The binder covers a patch of strands and adjoining loops on a DNA-formamidopyrimidine glycosylase family protein from Chitinophagaceae, where aromatic and methionine side chains lie among basic ones. It is a helical minibinder of 68 residues. Every structure here is modeled, and every verdict on binding is a prediction, not a measurement.

Target sequence: MPEGPSIIILKELLLPFKNRKVMAASGYAKIDIKNLLNKKITDIKSWGKHTLICFNGFTIRIHLMMFGSYRINEEKEKANPTLRLEFSKGERINFYTCAVKILEEPLDDI

Starting binder sequence: QNVLDAYFDIKEYLDELSDEQLKFFSPKQQRFLDELRRMIKESPETLENMEEVVKLFKKFIEAVENGE

At the start, binder helix 1 presents Glu12 to target Arg61 and His63, and Tyr13 to target Tyr28, Met65, Thr97 and Cys98. Helix 2 and its flanking loops also meet target Tyr28, while helix 4 reaches target Phe67, Thr97 and Lys76. Each variant is compared with the working design, the best sequence up to that point.

The modeled complex suggests that V64K loosens binding relative to the starting design. Binder Val64, in helix 4, only grazes target Lys78 and Ala79, and the lysine variant cannot be placed reliably. A positive charge may be unwelcome near the target's lysines, although size alone could be responsible.

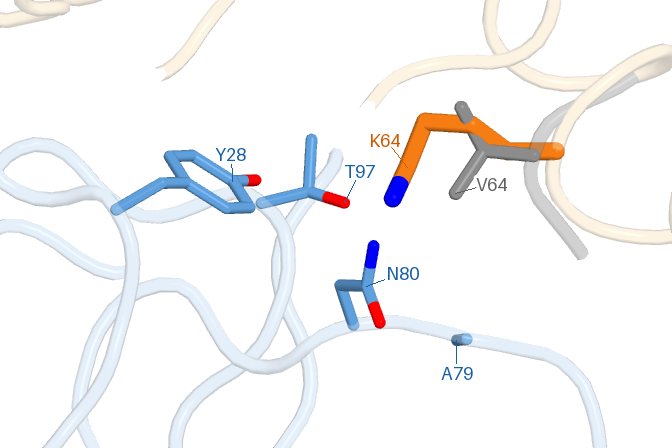
V64K is shown near target Tyr28, Ala79, Asn80 and Thr97, with the old side chain gray, the new one orange and target residues blue. In every panel, a dashed line is a polar contact in that particular model; the text counts only contacts that most of the models share.

Under F24Y, predicted binding is better, and the mutation enters the working design. This helix 2 residue keeps its backbone hydrogen bond to target Asn80 and now also rests against target Tyr28, while binder Glu16 gains contact with target Lys101. The added aromatic contact plausibly contributes to the gain.

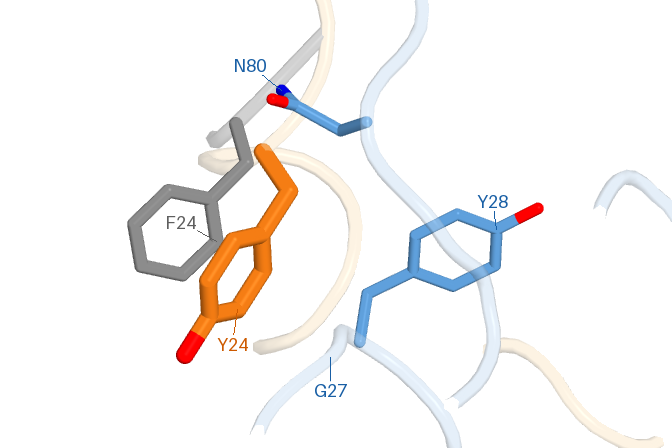
F24Y is shown with target Gly27, Tyr28 and Asn80.

The E12A variant shows reduced binding in the model. Binder Glu12 forms a salt bridge with target Arg61, hydrogen-bonds to His63 and touches Ala99, whereas alanine makes no lasting contact. Binder Gln21 trades packing against target Tyr28 for a hydrogen bond to its backbone, apparently too little compensation.

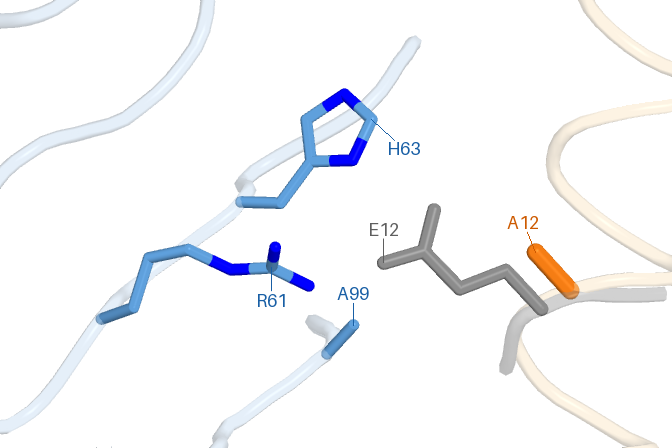
E12A is shown with target Arg61, His63 and Ala99.

The D9N variant is expected to bind far less strongly. Binder Asp9, in helix 1, lies against target Met65, and with asparagine the complex has no dependable arrangement. Because the two side chains are similar in size, the negative charge probably matters, perhaps through attraction to nearby target Lys49.

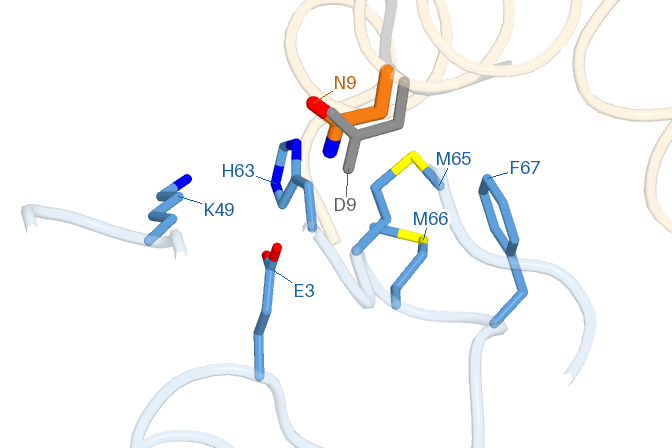
D9N is shown with target Lys49, His63, Met65, Met66 and Phe67.

Modeling suggests that Y13D greatly loosens binding. Binder Tyr13 hydrogen-bonds to target Tyr28 and nestles among that ring, Met65, Thr97 and Cys98. The aspartate variant finds no convincing placement, presumably because a short, charged group cannot fill this space and is costly to bury.

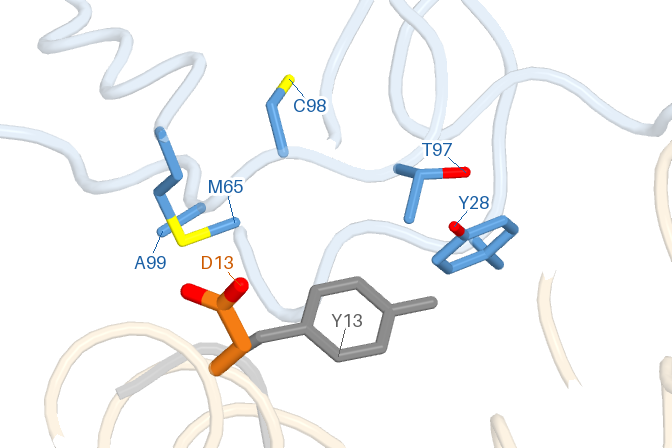
Y13D, laid onto the earlier design's pose, is shown with target Tyr28, Met65, Thr97 and Cys98.

With K58F, computed binding is worse. Binder Lys58, in helix 4, leans on target Phe67. Phenylalanine could in principle pair with that ring, but the variant's position on the target is uncertain, leaving the cause of the loss unresolved.

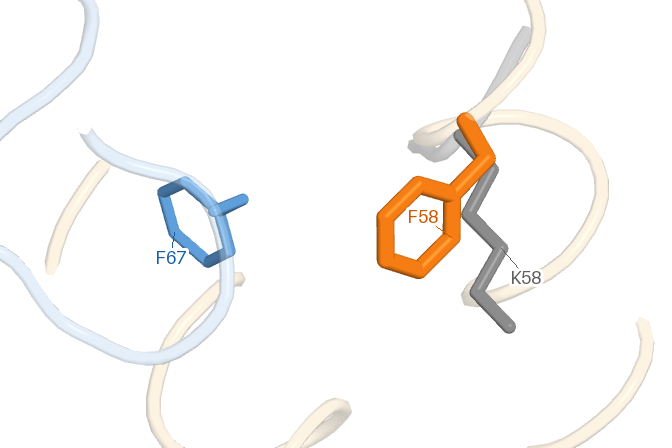
K58F is shown with target Phe67.

The Q21R variant shows essentially unchanged predicted binding and is not retained. Binder Gln21, in helix 2, touches target Tyr28 and Lys30. Arginine keeps only the former contact, and binder Glu16 no longer rests on target Lys101. The glutamine amide thus seems dispensable.

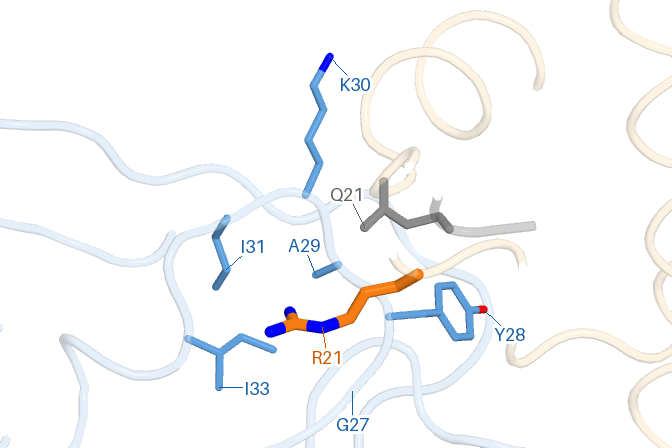
Q21R is shown with target Tyr28, Ala29 and Lys30.

The V64Y variant is predicted to bind much less strongly. Binder Val64 sits against target Ala79, and tyrosine leaves the binding mode undefined. Since lysine also fares poorly here, limited room is a likelier common explanation than charge.

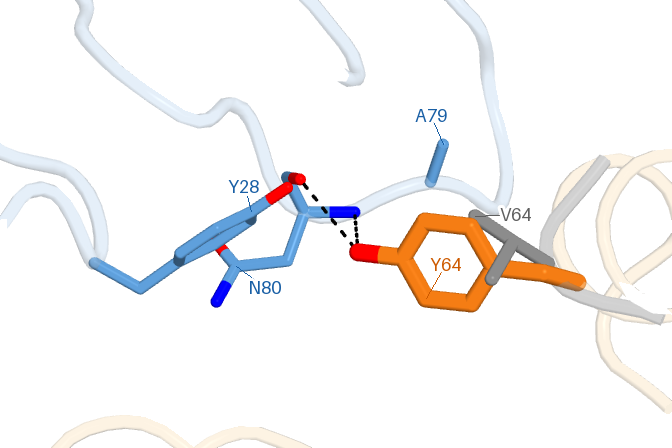
V64Y is shown with target Tyr28, Ala79 and Asn80.

The modeled complex indicates that E16Q tightens binding, and the mutation is carried forward. Binder Glu16, in helix 1, contacts target Lys101 and forms a salt bridge with it. Glutamine instead hydrogen-bonds to the backbone of target Cys98 and Val100 and touches Ala99. Unlike a carboxylate, an amide both donates and accepts hydrogen bonds, which probably suits this stretch of backbone well enough to outweigh the lost ion pair.

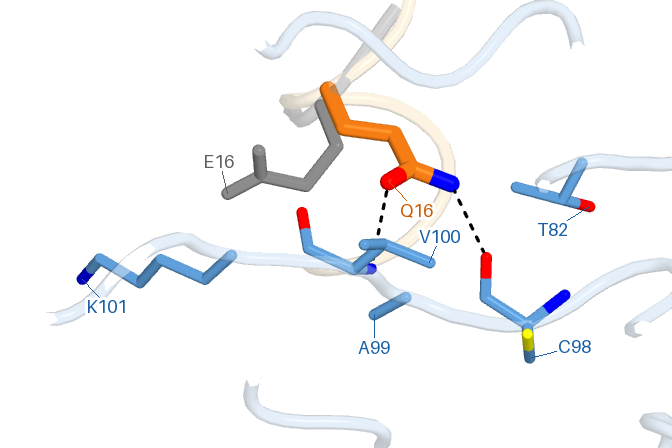
E16Q is shown with target Cys98, Ala99, Val100 and Lys101.

Under F57L, predicted binding is about the same, so the working design keeps phenylalanine. Binder Phe57, in helix 4, meets target Phe67 and Thr97, while leucine reaches only Phe67. Neither an aromatic ring here nor its contact with target Thr97 appears essential.

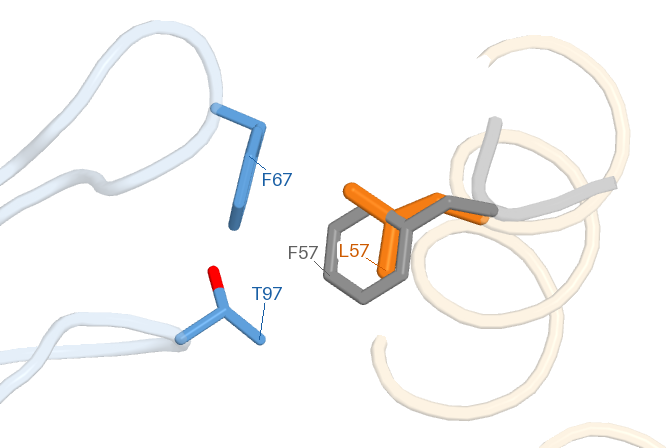
F57L is shown with target Phe67 and Thr97.

The E12Q variant shows sharply reduced binding in the model. Glutamine preserves the shape of binder Glu12 but cannot form its salt bridge to target Arg61, and no reliable complex emerges. Together with E12A, this points to a need for the charge. The same substitution thus helps at binder position 16, which can reach target backbone, and hurts at position 12.

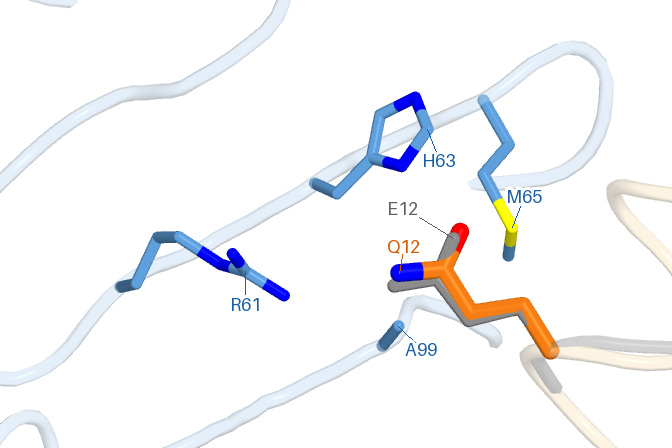
E12Q is shown with target Arg61, His63, Met65 and Ala99.

The I10Y variant is expected to bind less strongly. Both side chains reach target Phe67 from helix 1, but the surrounding contacts shift. Binder Glu12, Tyr13 and Tyr24 gain packing against target Met65, Phe67 and Asn80, respectively, while binder Ala6, Tyr13 and Ser18 lose it against target Phe67, Tyr28 and Lys30. The larger ring may nudge the binder into a poorer fit.

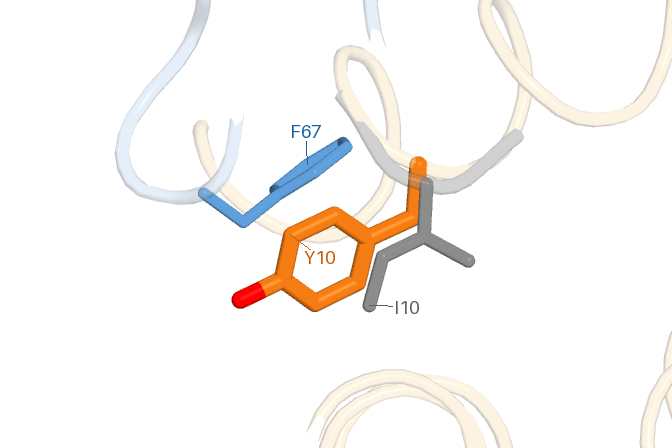
I10Y is shown with target Phe67.

Modeling suggests that F57M tightens binding, and it joins the working design. Methionine retains target Phe67 and gives up Thr97, while binder Lys58 slips away from target Phe67. Leucine has the same partner without any gain, so the contacts alone do not explain the result. The flexible methionine may simply fit the ring better.

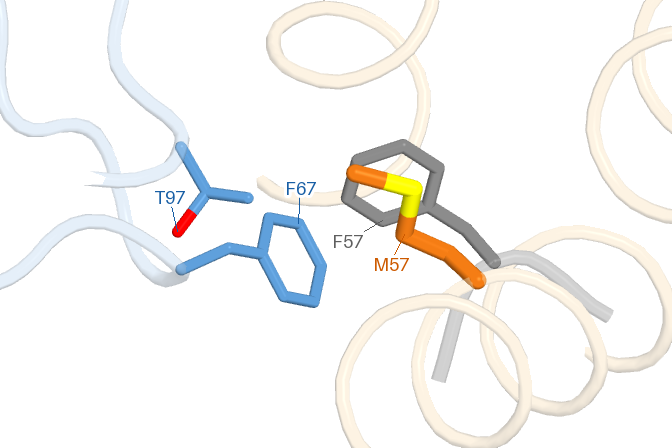
F57M is shown with target Phe67 and Thr97.

With K23E, computed binding is worse. Neither lysine nor glutamate at this helix 2 position makes a persistent contact with the target, so any effect of the charge reversal is presumably indirect.

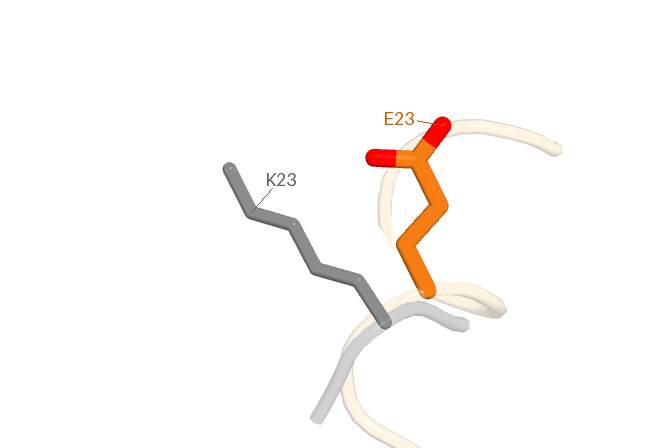
K23E is shown with no target residue close enough to draw.

The I10M variant shows weaker predicted binding. Methionine loses the contact of binder Ile10 with target Phe67, and binder Val64 parts from target Ala79. As tyrosine also does worse, the compact, branched shape of isoleucine seems to matter.

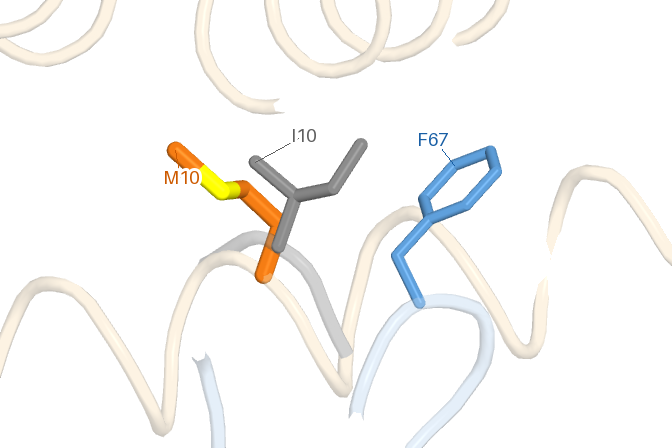
I10M is shown with target Phe67.

The I61V variant is predicted to bind more strongly and becomes the working design. Binder Ile61, in helix 4, touches target Phe67 and Thr97, whereas valine, one carbon smaller, touches only Phe67. No new contact accounts for the gain, though relief of crowding is possible.

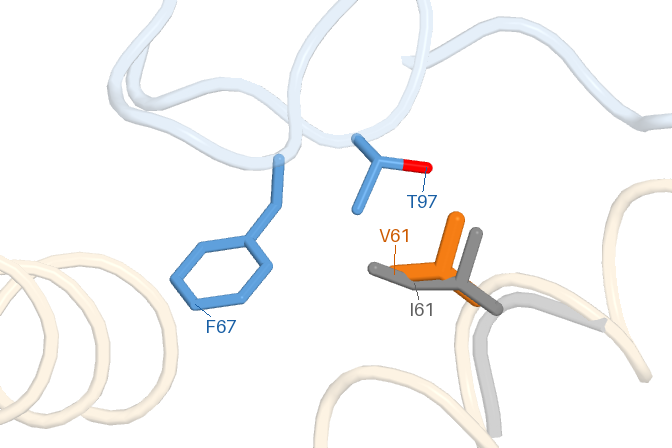
I61V is shown with target Phe67 and Thr97.

The modeled complex suggests that K58R leaves binding about the same, and lysine stays. Binder Lys58 by now only brushes target Phe67. Arginine makes fuller contact while keeping the positive charge, but that contact seems to add little.

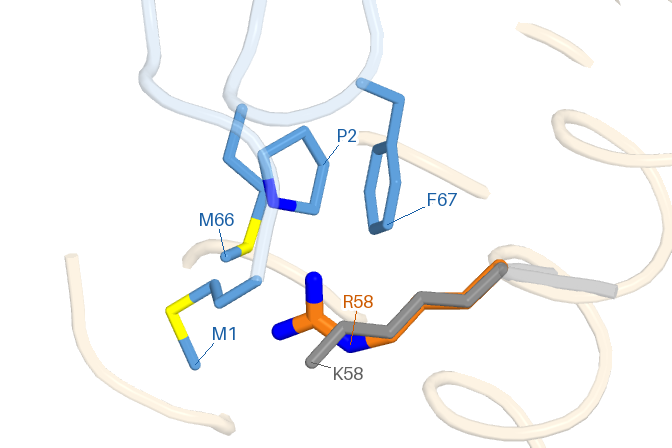
K58R is shown with target Met1, Pro2, Met66 and Phe67.

Under Q21A, predicted binding is better, and the mutation is kept. Binder Gln21 at this stage contacts target Lys30. Alanine settles against target Tyr28 instead, and binder Tyr24 gains packing against target Asn80. Arginine also reaches target Tyr28, without benefit in an earlier design, so the advantage may lie in a small side chain letting helix 2 sit closer.

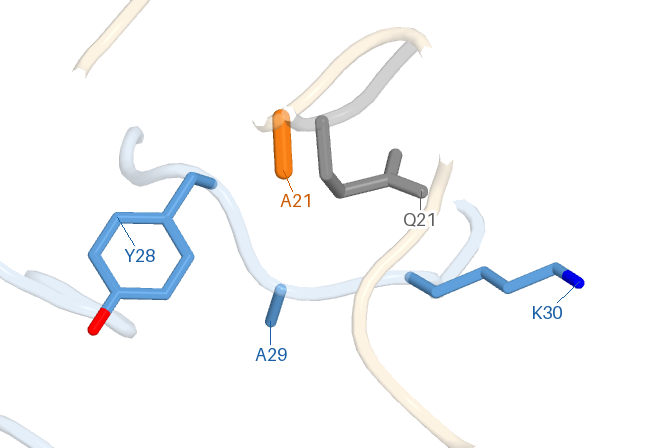
Q21A is shown with target Tyr28, Ala29 and Lys30.

The best design overall carries E16Q/Q21A/F24Y/F57M/I61V. It is predicted to bind far better than the start, and its interface is modeled with confidence.

Final binder sequence: QNVLDAYFDIKEYLDQLSDEALKYFSPKQQRFLDELRRMIKESPETLENMEEVVKLMKKFVEAVENGE

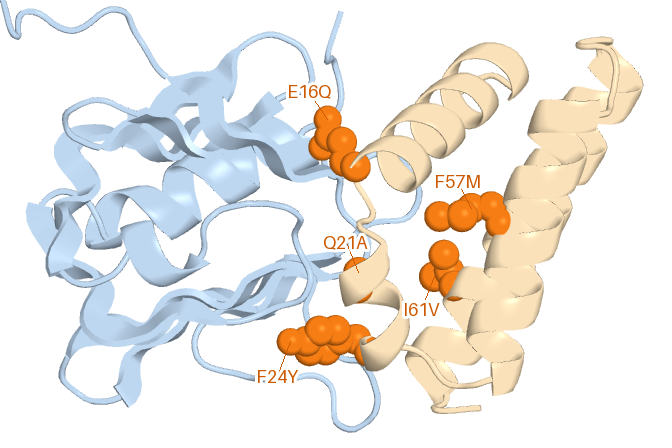
The whole final complex is shown with the target pale blue, the binder pale orange and the side chains that differ from the start as orange spheres.

Against this target, the predictions favor a binder anchored by helix 1. It supplies carboxylates at positions 9 and 12, which form salt bridges with target Lys49 and Arg61 in the final model, a tyrosine at 13 between target Tyr28 and Met65, and an amide at 16 for the backbone of target Val100. Around target Tyr28, they favor alanine at binder position 21 and tyrosine at 24. Target Phe67 is best served by moderately sized nonpolar side chains, namely binder Ile10, Met57 and Val61. The changes they disfavor in the binder are neutralizing Asp9 or Glu12, replacing Tyr13 or Lys23 with an acid, putting phenylalanine at 58, exchanging Ile10 for a longer or bulkier residue, and enlarging Val64.